Mutating a nanobody against a DUF3000 domain-containing protein

The surface this nanobody covers is a stretch of beta strands, bordered by loops and a little helix, where hydrophobic side chains lie among arginines. It belongs to a DUF3000 domain-containing protein from Propionibacteriaceae, and the sequence used may be a single domain. All structures and binding outcomes here come from computation, not measurement.

Target sequence: MAADSDETAARQRFDSLVVAIEQFHWRADVSVQTIAAPQRLAEYSYALEADLGRHDEELGSGRLVMLHDPLGSDAWQGTHRLVSLVRADTDFELVTDPLIGEVGWSWFTEALDERKARYRAPAGTVTVVSSRFFGDMNTEPDRAEVEIRTSWTPVLDATTDITAHLAAWQALICHVAGLPPLPEGISPLIPRPWQGPSRDLGDELNNE

Starting nanobody: EVQLVESGGGLVQAGGSLRLSCVASGITLDRAIMAWYRQPPGNERDWVATIMGDKIAYADSVKGRFTVSRDNAKNTLYLQMNSLEPEDTATYYCWDYLARIWGQGTLVTVSS

Residues are numbered sequentially along each chain, without an antibody numbering scheme. Each design mutates the baseline, the best binder so far, which changes only where stated.

1. What happens when CDR3 receives p.Tyr97Met and p.Ala99Glu? The design is predicted to bind much more weakly. Binder Tyr97 originally lies against target Ala36, Ala37, Pro38 and Val65 and hydrogen-bonds to the Ala36 backbone, while binder Ala99 grazes the strands. In a shifted pose, Met97 meets target Leu94, Asp97 and Val103, and Glu99 only brushes target Pro180. Neither mutation can be blamed alone.

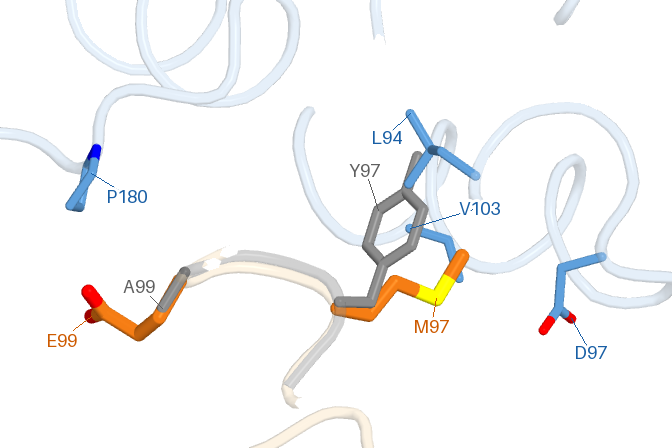
Mutations p.Tyr97Met and p.Ala99Glu by target Leu94, Asp97, Val103 and Pro180, with the old binder overlaid on the new pose (old side chains gray, new orange, target blue). Each close-up shows one of several predicted models, with close polar atoms joined by dashes; a bond that most other predictions lack is treated as absent in the text.

2. How does p.Lys55Arg in CDR2 fare? It is predicted to strengthen binding and becomes the baseline. Like lysine, arginine forms a salt bridge with target Asp69 and rests on Trp76. Its packing against target Leu41 gives way to a backbone hydrogen bond, which may explain the gain, although binder Met52 loses contact with target Val83.

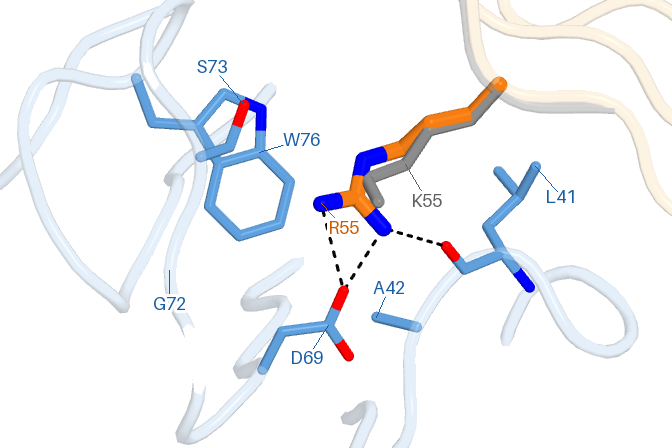
Mutation p.Lys55Arg with target Leu41, Asp69 and Trp76.

3. What does p.Ile33Arg do in CDR1? It is predicted to weaken binding greatly. Isoleucine sits against target Pro38 and Val83, a nonpolar patch that probably accommodates a long, charged side chain poorly. The nanobody adopts another pose, with the arginine beside target Ser106, Trp107 and Glu110.

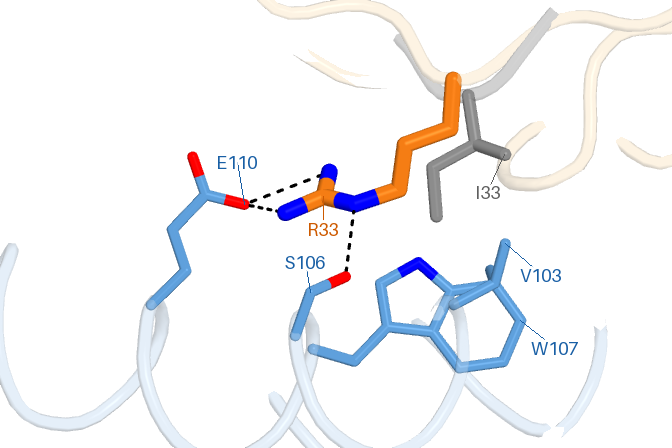
Mutation p.Ile33Arg by target Ser106, Trp107 and Glu110, with the old binder overlaid on the new pose.

4. What follows from p.Leu98Tyr with p.Arg100Asn? This CDR3 pair is predicted to weaken binding sharply. Binder Leu98 touches target Leu85 and hydrogen-bonds through its backbone to target Arg63. Tyrosine loses that bond but packs more widely and bonds to the backbone of target Val83 and Ser84. Asparagine gives up the arginine's salt bridge with target Glu49 and finds no lasting partner. Either mutation could be responsible.

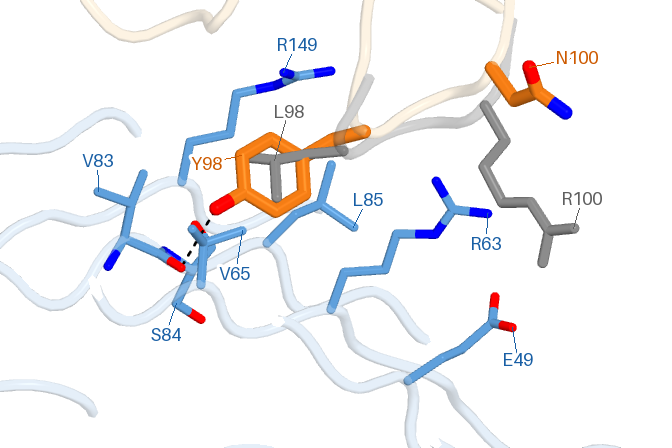
Mutations p.Leu98Tyr and p.Arg100Asn with target Glu49, Arg63, Val83, Ser84 and Leu85.

5. How do p.Arg55Gly and p.Tyr97Thr fare together? The nanobody is predicted to bind far more weakly. Glycine loses the links to target Asp69, Trp76 and the Leu41 backbone, and threonine keeps only target Pro38 from the tyrosine's partners. The pose moves, plausibly because both CDR2 and CDR3 lose support.

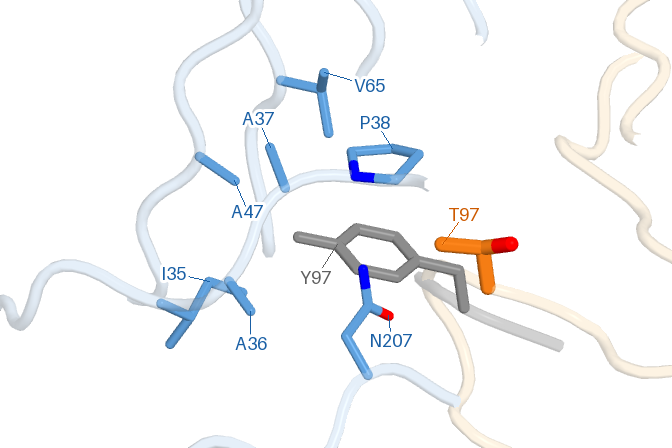
Mutation p.Tyr97Thr with target Ala36, Ala37, Pro38 and Val65.

6. What is the effect of p.Asp96Ile in CDR3? It is predicted to weaken binding severely. Aspartate forms a salt bridge with target Arg149, whereas isoleucine makes no stable contact and the nanobody sits differently. The charge pair probably helps position it.

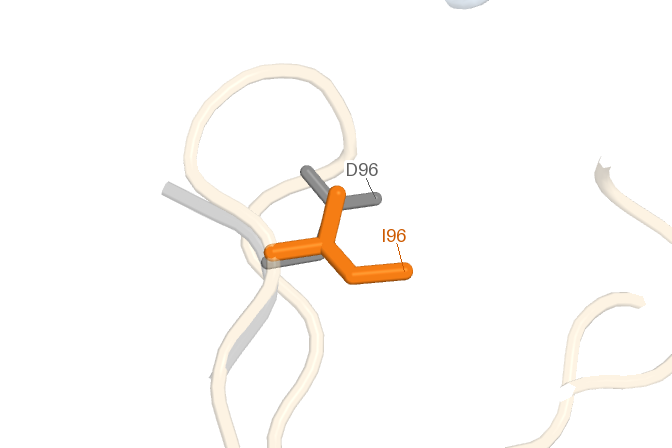
Mutation p.Asp96Ile, with the old binder overlaid on the new pose.

7. What about p.Tyr97Gly? This design is predicted to bind much more weakly. Glycine retains neither the packing on target Ala36 to Pro38 and Val65 nor the hydrogen bond to Ala36. As the only mutation, it suggests that this target loop favors a broad ring able to make a polar contact.

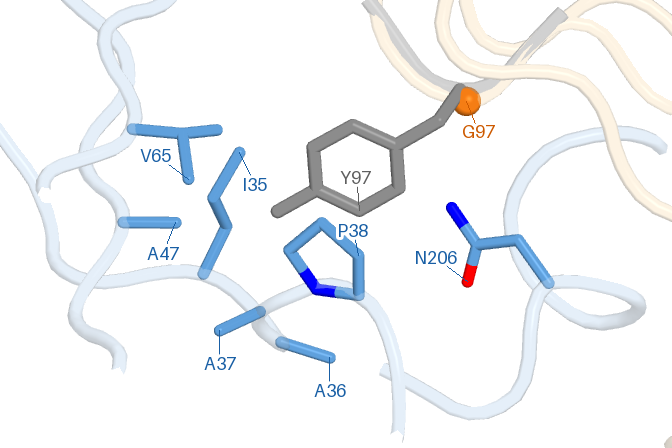
Mutation p.Tyr97Gly with target Ala36, Ala37, Pro38 and Val65.

8. What comes of p.Arg55His with p.Ile101Pro? Predicted binding is about unchanged. Histidine merely grazes target Leu41 and loses the Asp69 salt bridge, while binder position 101 has no steady partner before or after. A new hydrogen bond from the binder's Tyr58 backbone to target Arg40 may compensate, so the arginine's contacts appear dispensable in this combination.

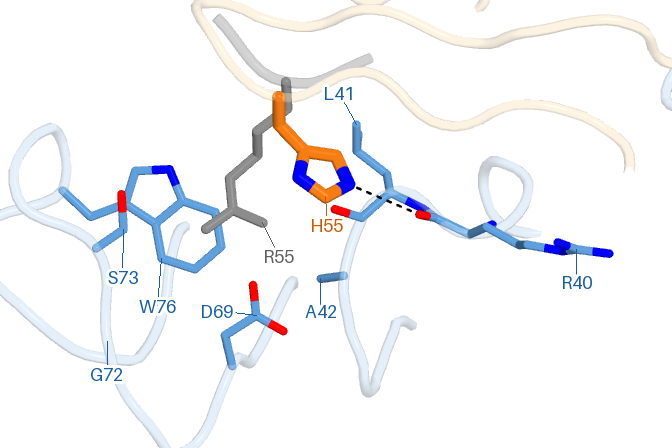
Mutation p.Arg55His with target Arg40, Leu41, Asp69 and Trp76.

9. How does p.Leu98Glu compare with the baseline? It is predicted to weaken binding. The leucine's contacts with target Arg63 and Leu85 disappear, and glutamate lies against target His175 in another pose. A charge may be costly to bury beside Leu85.

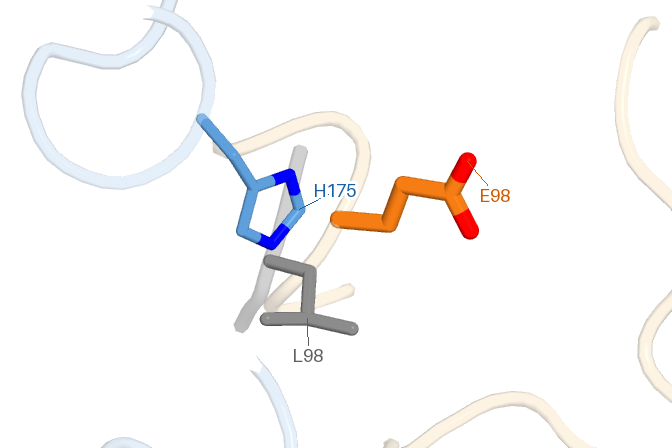
Mutation p.Leu98Glu by target His175, with the old binder overlaid on the new pose.

10. And p.Leu98Asn? The design is predicted to bind about as tightly as the baseline. Yet it also leaves target Arg63 and Leu85 for another pose, where asparagine scarcely reaches target His175. The contacts do not explain this result.

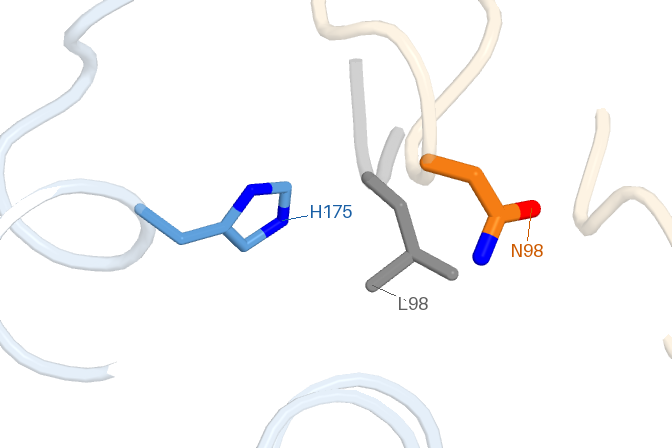
Mutation p.Leu98Asn by target His175, with the old binder overlaid on the new pose.

11. What does p.Leu98Phe change? Predicted binding stays roughly level. Phenylalanine keeps the backbone hydrogen bond to target Arg63 and extends the packing from Leu85 to Arg63, Val65, Val83 and Ser84, while binder Tyr97 stops packing against target Ala36. A ring seems to fit here without adding a net benefit.

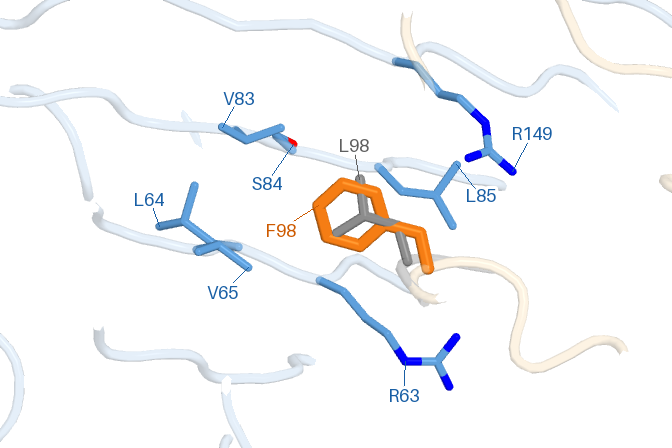
Mutation p.Leu98Phe with target Arg63, Val65, Val83, Ser84 and Leu85.

12. Where does p.Tyr58Asn in CDR2 lead? The nanobody is predicted to bind more weakly. Tyrosine only skims target Arg40, asparagine has no persistent contact, and the pose shifts. So faint a contact hardly accounts for the loss.

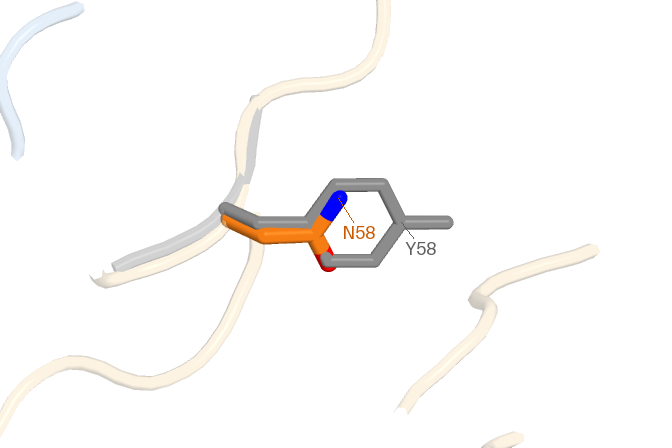
Mutation p.Tyr58Asn, with the old binder overlaid on the new pose.

13. What happens with p.Ala99Leu? It is predicted to weaken binding greatly. Alanine lies just within reach of target Arg63, Leu85, Arg87 and Arg149. Leucine presses against Leu85 and Arg87 and the pose moves, suggesting too little room for a larger side chain.

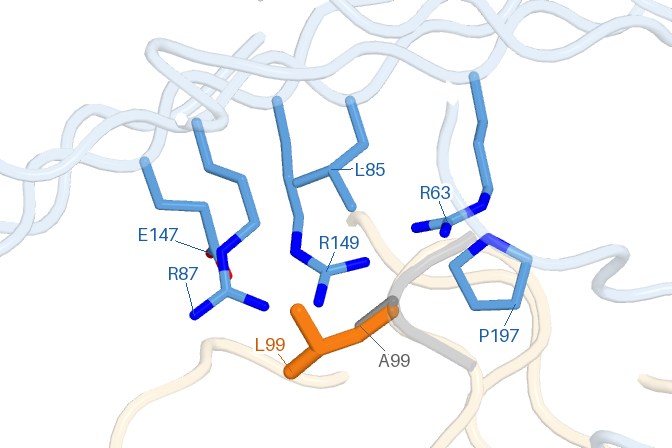
Mutation p.Ala99Leu with target Arg63, Leu85, Arg87 and Arg149.

14. What is the effect of p.Ala57Pro in CDR2? The design is predicted to bind more tightly and becomes the baseline, retaining Arg55. Alanine touches target Arg40, and proline reaches Leu41 as well. Binder Arg55 gains packing on that leucine, and the binder's Tyr58 backbone bonds to target Arg40. Proline may steady CDR2 against this loop, outweighing lost packing on target Ala36 and the lost salt bridge between binder Arg100 and target Glu49.

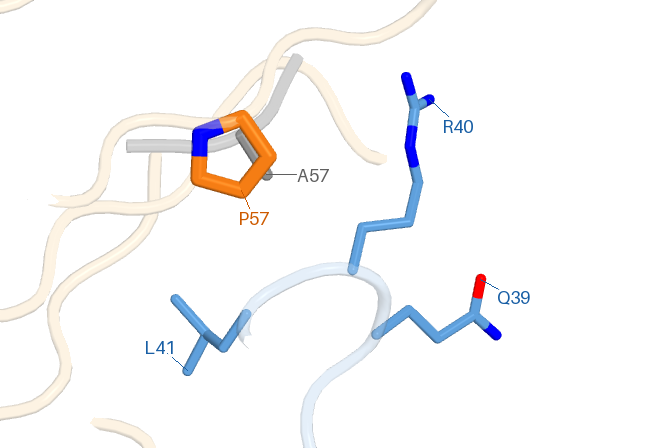
Mutation p.Ala57Pro with target Gln39, Arg40 and Leu41.

15. What results from p.Met52Tyr with p.Asp96Trp? The pair is predicted to weaken binding severely. In the baseline, methionine rests against target Leu41 and Leu67, and aspartate pairs with target Arg149. The mutant cannot be placed reliably, so its contacts are unknown. Added bulk and the missing charge are both possible causes.

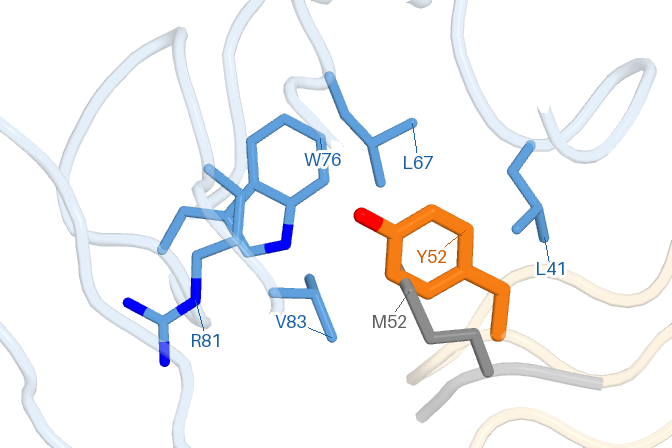
Mutation p.Met52Tyr by target Leu41, Leu67, Trp76 and Val83, with the variant overlaid on the earlier pose.

16. How do p.Arg31Met in CDR1 and p.Arg100Asn fare together? They are predicted to strengthen binding, and both join the baseline. Arginine at 31 touches target Gly124 and Thr125, and methionine adds Ala123, Arg149 and Thr150. Asparagine keeps contact with target Arg63 without placing a positive charge beside it. The backbone hydrogen bond to Arg63 passes from binder Leu98 to Tyr97, and the binder's Ala99 backbone bonds to target Arg87. Better packing and less repulsion may both contribute, but neither mutation is tested alone.

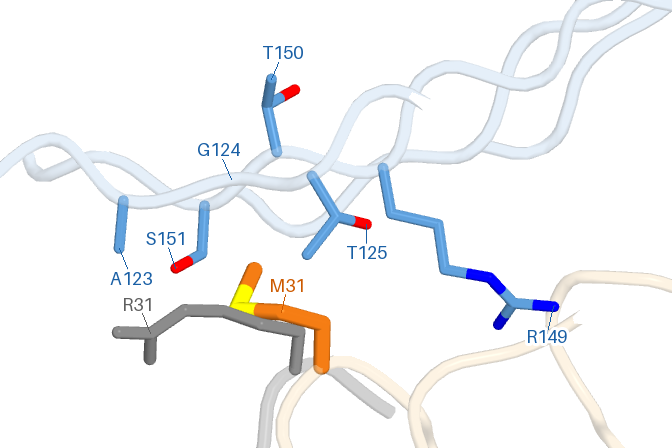
Mutation p.Arg31Met with target Ala123, Gly124, Thr125, Arg149 and Thr150.

17. What do p.Tyr58Gln and p.Ile101His do? They are predicted to leave binding much the same. Glutamine loses the backbone hydrogen bond to target Arg40 and only brushes that residue, while binder position 101 still lacks a steady contact. The contacts leave it unclear why the lost bond costs so little.

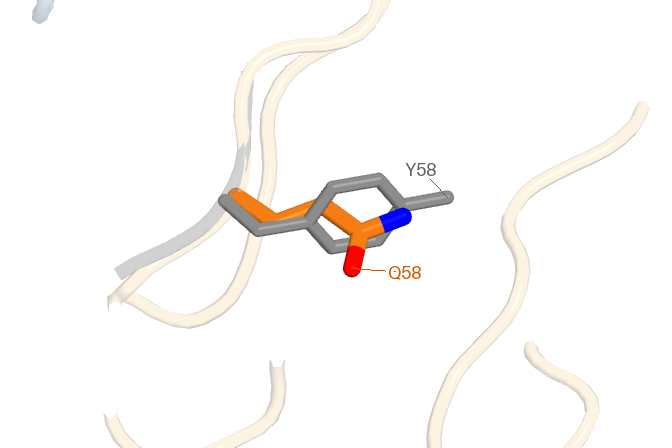
Mutation p.Tyr58Gln, with no target residue near enough to draw.

The best binder overall is design 16, carrying p.Arg31Met, p.Lys55Arg, p.Ala57Pro and p.Arg100Asn. It is predicted to bind far more tightly than the starting nanobody, and its interface is modelled with confidence.

Final nanobody: EVQLVESGGGLVQAGGSLRLSCVASGITLDMAIMAWYRQPPGNERDWVATIMGDRIPYADSVKGRFTVSRDNAKNTLYLQMNSLEPEDTATYYCWDYLANIWGQGTLVTVSS

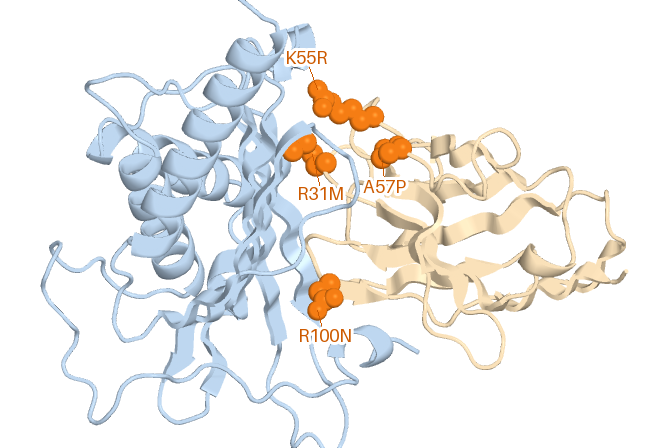
The final complex, with the target pale blue, the binder pale orange and the mutated side chains as orange spheres.

What does this target want from a binder? In CDR3, the predictions favor aspartate at 96 opposite target Arg149, tyrosine at 97 against target Ala36 to Pro38, and a small residue at 99. Binder position 98 accepts leucine or phenylalanine in the same pose, and asparagine in another. Around target Pro38 to Leu41, they favor hydrophobic isoleucine at binder position 33, proline at 57 and arginine over lysine at 55, although histidine at 55 is tolerated alongside proline at 101. Near the target's arginines, they prefer neutral methionine at 31 and asparagine at 100, taken together.

The predictions argue against arginine at binder position 33, removing the acid at 96, shrinking 97, enlarging 99, glutamate at 98, asparagine at 58, and combining tyrosine at 98 with asparagine at 100.